Substitutions in a minibinder modelled against a GIY-YIG domain-containing protein

The target was a GIY-YIG domain-containing protein from the Microgenomates group, possibly a single domain of that protein.

Target sequence: MSWYLYITRCADGSLYTGITKNLVRRIREHNTDNKLGAKSLRYRRPVALAYYESFATQSEAARREKSIKRWTRKYKLKLIEGFILKNSC

Starting binder sequence: EEEEEEDARKFLKLLAKLLNSGDTEKDVFEVMEYAMKHPNKAIRSVLRKLVIYYIKNRDKMSKKQRPAYDILMSIYFIIMIIMKERKEKEEQ

The predicted pose of the binder on its target:
Amino acid sequence: MSWYLYITRCADGSLYTGITKNLVRRIREHNTDNKLGAKSLRYRRPVALAYYESFATQSEAARREKSIKRWTRKYKLKLIEGFILKNSC
Amino acid sequence: EEEEEEDARKFLKLLAKLLNSGDTEKDVFEVMEYAMKHPNKAIRSVLRKLVIYYIKNRDKMSKKQRPAYDILMSIYFIIMIIMKERKEKEEQ
Repeated sequence: MSWYLYITRCADGSLYTGITKNLVRRIREHNTDNKLGAKSLRYRRPVALAYYESFATQSEAARREKSIKRWTRKYKLKLIEGFILKNSC
Repeated sequence: EEEEEEDARKFLKLLAKLLNSGDTEKDVFEVMEYAMKHPNKAIRSVLRKLVIYYIKNRDKMSKKQRPAYDILMSIYFIIMIIMKERKEKEEQ
């Protein structure tokens, strides 16, 4: 059973970072559920999954989340681009 | 199989609507829900080809075209996750 760190690209081009045990459910919630989805994302739909990493524990995912949230937009975009290339082949 | 190929044809129709539509939120939701209900190899193959096209051409794409491809990328990742999780359950 895994925890995920993820980054979404929002409709306004902004990036959102979070963690979850269930990526599919969480992305659906952000796009469709005004109670369970993040309030900051409600007005920036559609929310597109752009990056994810798995971890064995919540603590590891949270540590990674905290680290990535401090990154510049440029570095987050480089991470996303590398991920797309790696998983497109 | 023929059923999966029919799913892919229906999915392509939804994609064409999305890429030509002025109402991207409604069309995005429709495409996303279809892919989640039909996570199969044929739909994954369609998405992979579009993702590769996007990667090769994103510098040339208009600001109007990029959001649609960002959504296609998201759906591709979601399908990959669903299919991986199904395979893991079947092996247990």

All structures and effects described here were computed by structure prediction, and none was confirmed by experiment.

The first mutant, R58Q+M73Y, ranked far lower than the starting binder. R58, in binder helix 3, had formed a salt bridge with target E81 while lying near the like charge of target R9, and M73, in helix 4, had rested against target I84. The mutant could not be placed reliably on the target. Glutamine cannot form a salt bridge and tyrosine is bulkier and more rigid than methionine, so either may have contributed. The starting binder remained the parent sequence.

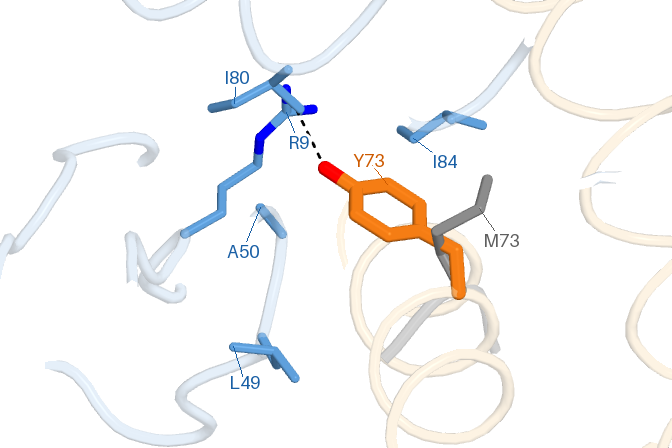
M73Y near target R9, L49, A50, I80 and I84, with the old side chain in gray, the new one in orange and target residues in blue. Here and below, any dashes link polar atoms that lie close in one sampled model; the text counts only contacts that most of the models share.

With M36I+D70Y, computed binding went up. In binder helix 2, M36 had touched target R28, and I36 reached V24 of the same target helix as well. In helix 4, Y70 gave up the salt bridge between D70 and target R9 but stayed against that arginine, while binder I71 lost contact with target A48. An aromatic ring can lie favorably along an arginine side chain, and isoleucine suits a nonpolar neighbor such as valine, so both substitutions were plausible contributors. This mutant became the parent sequence.

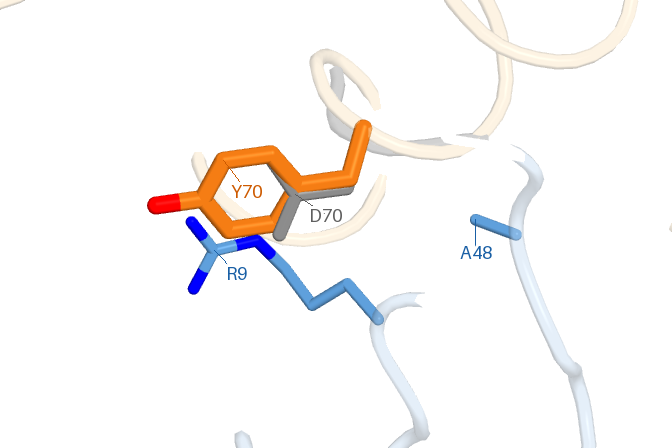
D70Y beside target R9 and A48.

E33L+S74E was predicted to be strongly deleterious. E33, in binder helix 2, had paired with the positive charge of target R28. S74, in helix 4, had sat against the target strand residues A48 and L49 and hydrogen-bonded to the L49 backbone. No dependable model of the mutant complex emerged. Leucine could not replace the charge pair, and glutamate may have been hard to bury against a nonpolar strand. Neither substitution was retained.

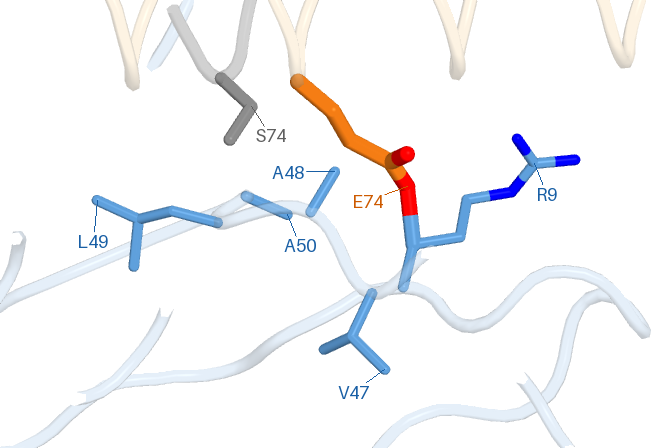
S74E beside target R9, V47, A48, L49 and A50.

The I43V+I52V mutant was inferior by the score. Both positions were in binder helix 3, and each side chain was shortened by one carbon. Residue 43 had no consistent target partner before or after, and residue 52 only grazed target S88 in both forms. Elsewhere, binder I55 gained contact with target S88 and binder I71 lost target P46. The direct contacts did not explain the decline, although a small shift in the binder's own packing was possible. The parent sequence was kept.

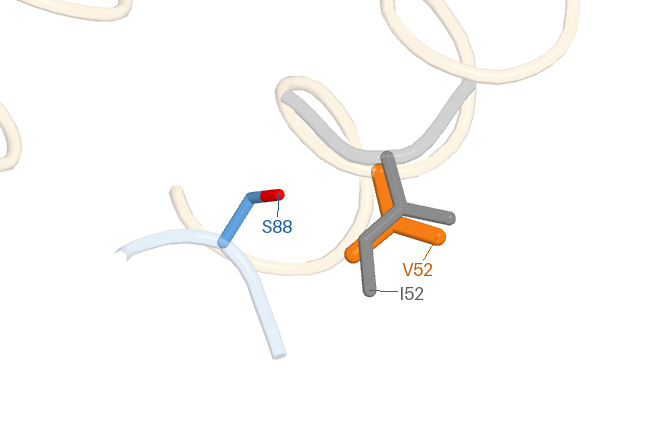
I52V near target S88.

For I55A+S74H, computed binding went down sharply. I55, in helix 3, had leaned on target I84, and alanine no longer reached the target consistently. H74 preserved the contacts with target A48 and L49, including the backbone hydrogen bond, and added target I27. Binder I52 also gained target S88, and binder M73 gained target A50. These additions did not rescue the mutant, which was set aside. The lost nonpolar contact at position 55 or strain from the larger ring at 74 could have outweighed them.

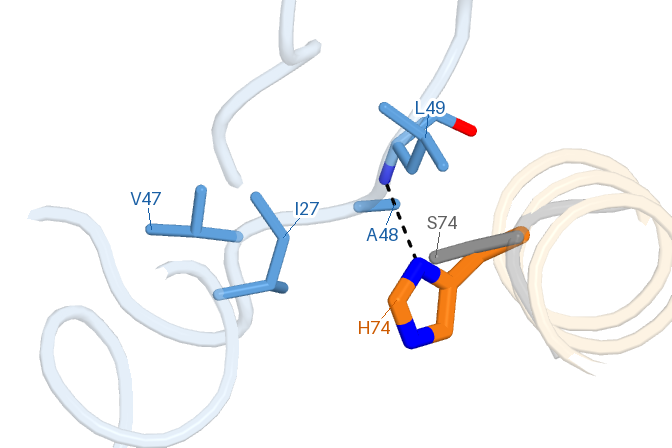
S74H among target I27, V47, A48 and L49.

I52L+S74L ranked far below the parent sequence and was discarded. Binder I52 had made only glancing contact with target S88, whereas binder S74 had fitted closely against target A48 and L49. The mutant's position on the target was uncertain. Leucine is both larger than serine and without a hydroxyl, which made position 74 the likelier cause, though the substitution at 52 was not tested alone.

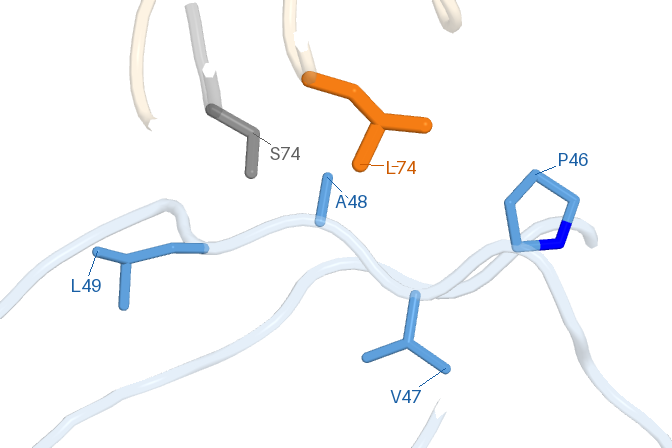
S74L beside target P46, V47, A48 and L49.

The combination I43V+Y70D was markedly inferior by the score and was not adopted. Binder I43 had lain away from the interface, while Y70 had rested on target R9. Restoring the original aspartate might have restored its salt bridge, but no reliable complex was obtained. Because I43V had been part of a milder decline earlier, the result suggested that tyrosine suited position 70 better than aspartate in this background.

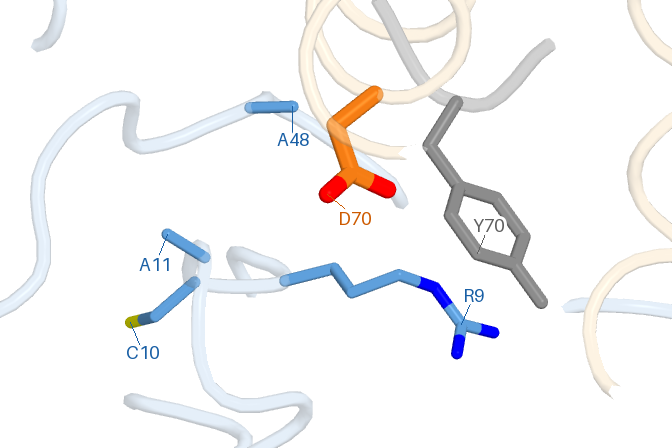
Y70D near target R9, C10, A11 and A48.

M73D+I82W was predicted to be highly deleterious, leaving the parent sequence unchanged. Both substitutions affected nonpolar contacts of binder helix 4, where M73 had met target I84 and I82 had met target V24. The prediction did not settle on a binding arrangement. Aspartate is a poor partner for an isoleucine side chain, and tryptophan may have been too large for the space beside the target valine.

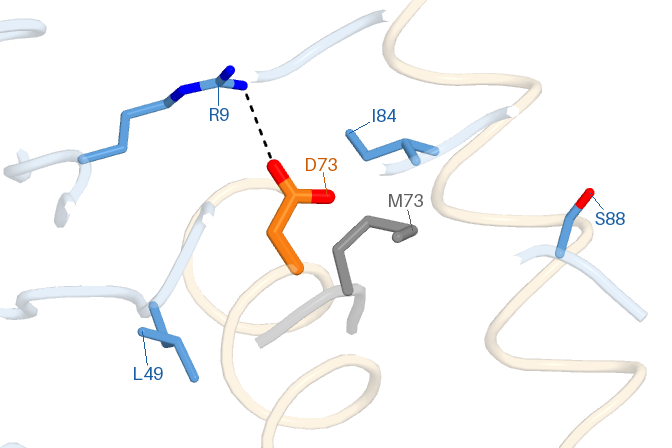
M73D near target R9, L49, I84 and S88.

E25A+D27V was predicted to be roughly neutral. In binder helix 2, E25 had lain against R45 in a target loop, whereas A25 only brushed the adjacent target P46. Binder position 27 made no lasting target contact as either aspartate or valine. Removing both negative charges thus had little net effect, suggesting that this edge of the interface was tolerant. With no clear gain, the substitutions were not carried forward.

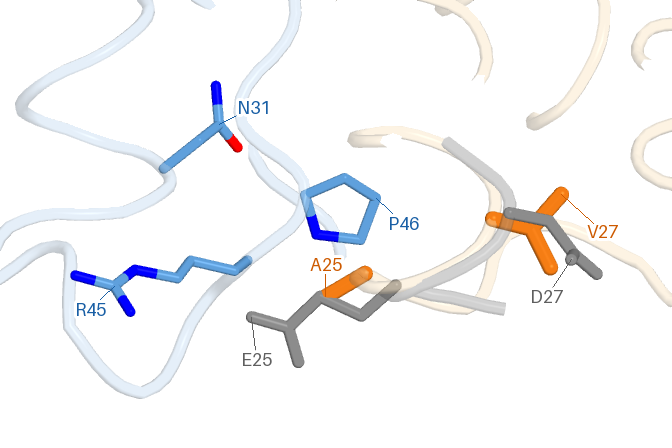
E25A and D27V near target N31, R45 and P46.

Computed binding dropped steeply for M32V+E85W, and the parent sequence stood. M32, in binder helix 2, had lightly touched target R28 and N31, and E85, in helix 4, had hydrogen-bonded to target Y4. The mutant yielded no trustworthy complex. Tryptophan lacks the carboxylate that could accept a hydrogen bond from the tyrosine, and valine is less favorable in a helix than methionine, so either explanation remained open.

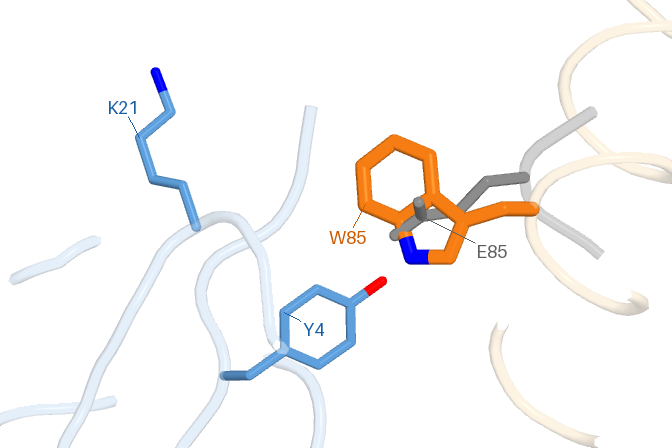
E85W near target Y4 and K21.

F77M+E85Y ranked lower than the parent sequence. F77, in binder helix 4, had occupied a hydrophobic patch formed by target L49, A50 and Y52 on a strand and F83 and I84 on a helix. M77 kept target L49, A50 and F83 but lost Y52 and I84, presumably because a slender chain covered less of the patch than a ring. Binder Y85 lost the hydrogen bond to target Y4 and found no steady replacement. Both losses were consistent with the decline, and the mutant was dropped.

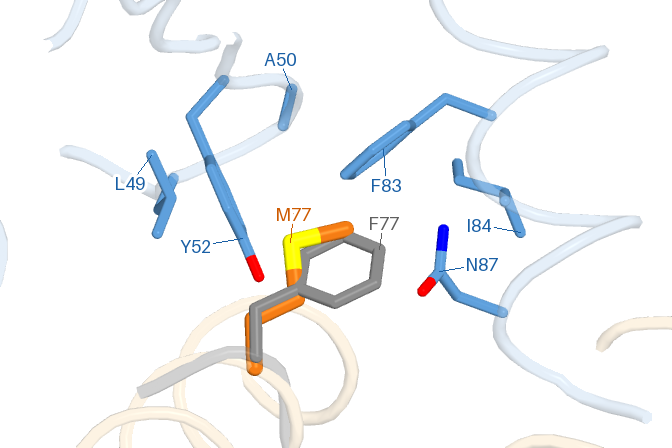
F77M among target L49, A50, Y52, F83, I84 and N87.

By the score, F77L+I78Y was far inferior to the parent sequence, which was retained. Binder F77 had spanned the hydrophobic patch, and its neighbor I78 had contacted target V24. The mutant could not be docked with any certainty. Leucine may have underfilled the phenylalanine site while tyrosine crowded the adjacent aliphatic one, but their effects could not be separated.

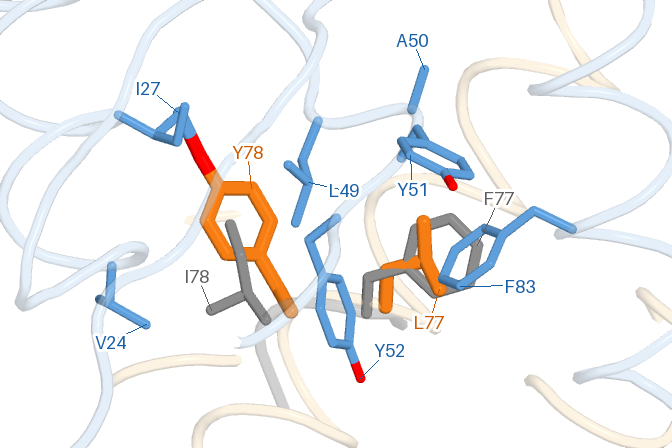
F77L and I78Y near target V24, I27, L49, A50, Y52 and F83.

The Y70W+Y76S mutant ranked much lower and was not kept. In binder helix 4, W70 maintained the contact with target R9 and extended to target A50, I80 and I84. Y76 had skimmed target N87, and S76 no longer engaged the target consistently. The contacts did not readily account for so large a decline. Tryptophan may have fitted awkwardly despite its reach, or Y76 may have mattered more than its light contact implied.

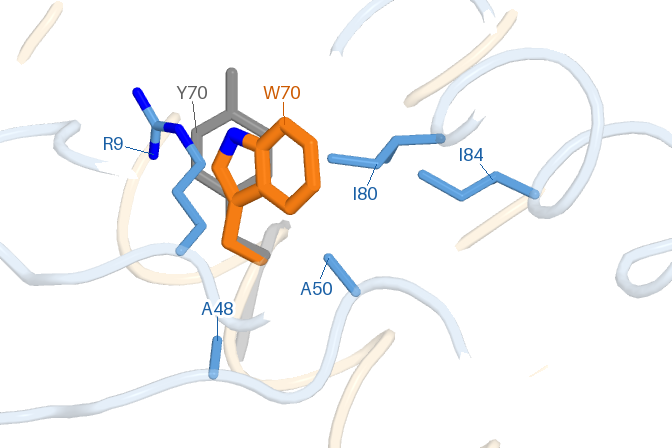
Y70W among target R9, A48, A50, I80 and I84.

Y70H+I82F was predicted to be severely deleterious and was rejected. Binder Y70 had lain along target R9 and binder I82 against target V24, but the mutant had no well-defined placement. Histidine offers an arginine a smaller, more polar ring than tyrosine does. Phenylalanine at 82, like tryptophan before it, may have been too bulky, although neither aromatic residue was examined alone.

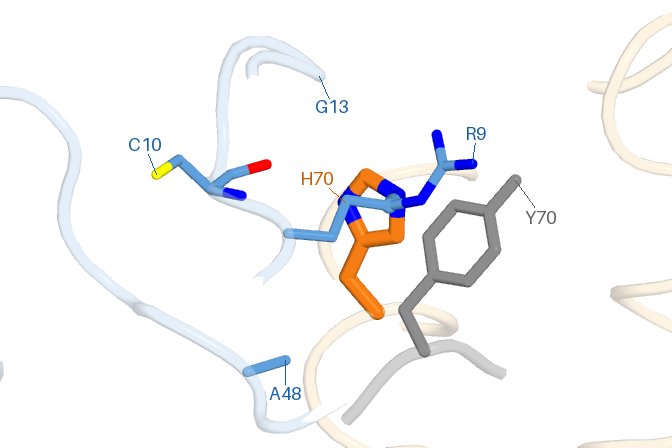
Y70H near target R9, C10, G13 and A48.

R48L+R58Y lowered computed binding greatly, so the parent sequence stayed in place. Both arginines belonged to binder helix 3, where R48 had lightly touched the target's terminal S88 and C89 and R58 had formed the salt bridge with target E81. No credible complex was predicted. The mutant exchanged flexible, charged side chains for more hydrophobic ones at polar sites, and the loss of the E81 pairing was one plausible cause.

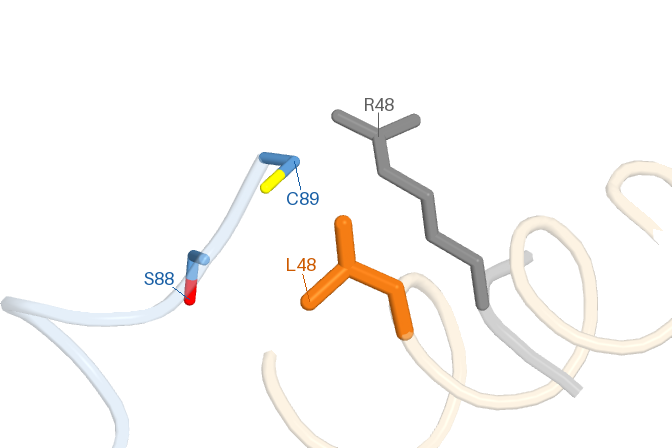
R48L near target S88 and C89.

R58H+Y70G ranked well below the parent sequence and was likewise abandoned. In the parent sequence, binder R58 had paired with target E81 and binder Y70 had covered target R9. The mutant's binding geometry was unresolved. Histidine is shorter than arginine and mostly uncharged at neutral pH, while glycine removes the ring entirely and tends to destabilize a helix, so both interactions were probably compromised.

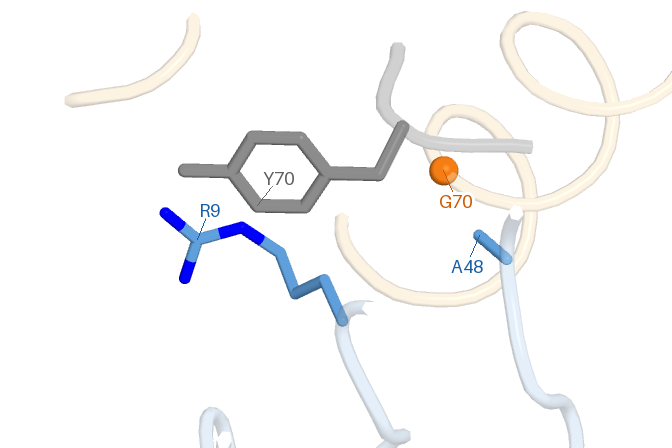
Y70G near target R9 and A48.

The pair Y69R+S74Q proved strongly inferior by the score and was not carried forward. Y69, in binder helix 4, had only marginal contact with target I84, while S74 had held the hydrogen bond to the target L49 backbone. No reliable arrangement was found for the mutant. Glutamate, histidine, leucine and glutamine at binder position 74 had all appeared in much poorer mutants, suggesting a preference for a small residue, although each came with a second substitution.

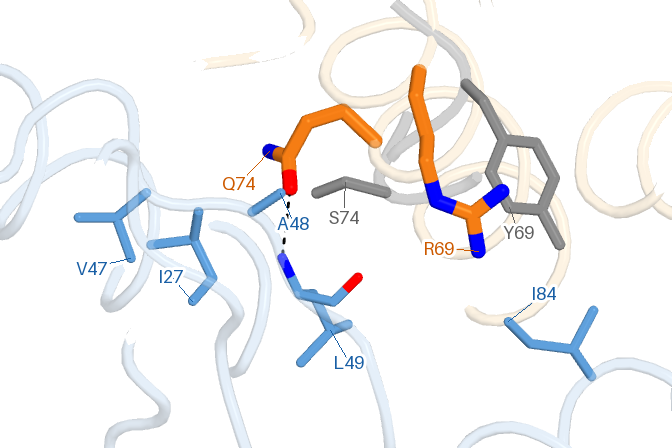
S74Q and Y69R near target I27, V47, A48, L49 and I84.

K37E+I78L was predicted to be beneficial. K37, in binder helix 2, had lacked a consistent target partner, whereas E37 formed a salt bridge with target R28, alongside that of binder E33. In helix 4, L78 kept the isoleucine's contact with target V24 and also reached target I27 and L49. Binder I55 additionally gained target L85. Charge complementarity and a better fit of the differently branched side chain could each have contributed, and both substitutions were retained.

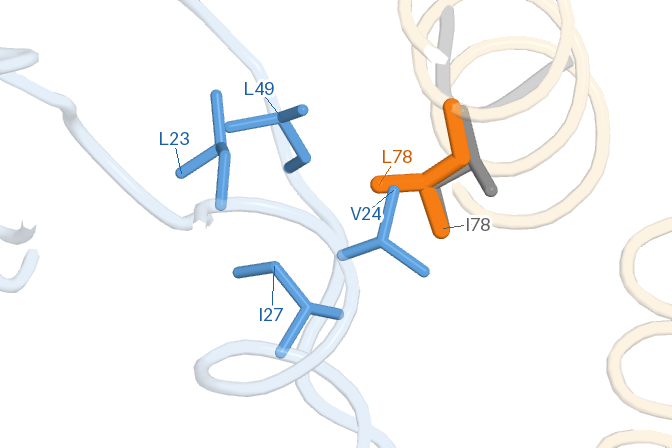
I78L among target L23, V24, I27 and L49.

The best design overall was M36I+K37E+D70Y+I78L, which ranked far higher than the starting binder and had a confidently predicted interface.

Final binder sequence: EEEEEEDARKFLKLLAKLLNSGDTEKDVFEVMEYAIEHPNKAIRSVLRKLVIYYIKNRDKMSKKQRPAYYILMSIYFLIMIIMKERKEKEEQ

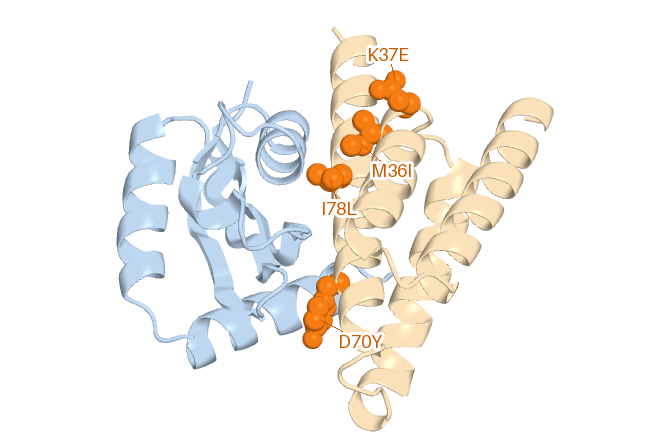
The final complex, with the target in pale blue, the binder in pale orange and side chains that differ from the start as orange spheres.

Taken together, the predictions favored a largely nonpolar face on binder helix 4. This face carried phenylalanine at 77 for target L49, A50, Y52, F83 and I84, leucine at 78 for target V24, I27 and L49, and medium-sized hydrophobic residues at 73, 81 and 82. Within it, a small serine at 74 bonded to the target L49 backbone, and tyrosine at 70 lay against target R9. Binder I36 and I55 extended the nonpolar contact to target V24 and to target I84 and L85, respectively. Around this core, the predictions favored glutamates at binder 33 and 37 for target R28, arginine at 58 for target E81 and glutamate at 85 for target Y4, while binder 25 and 27 appeared tolerant.

The predictions disfavored mutants that enlarged binder residue 74, placed aromatic rings at 73, 78 or 82, put a charge at 73, shrank 55 or 77, replaced Y70 or removed the flanking salt bridges. Additional contacts alone did not ensure a higher rank. Because substitutions were always made in pairs, these preferences for individual positions remained inferences.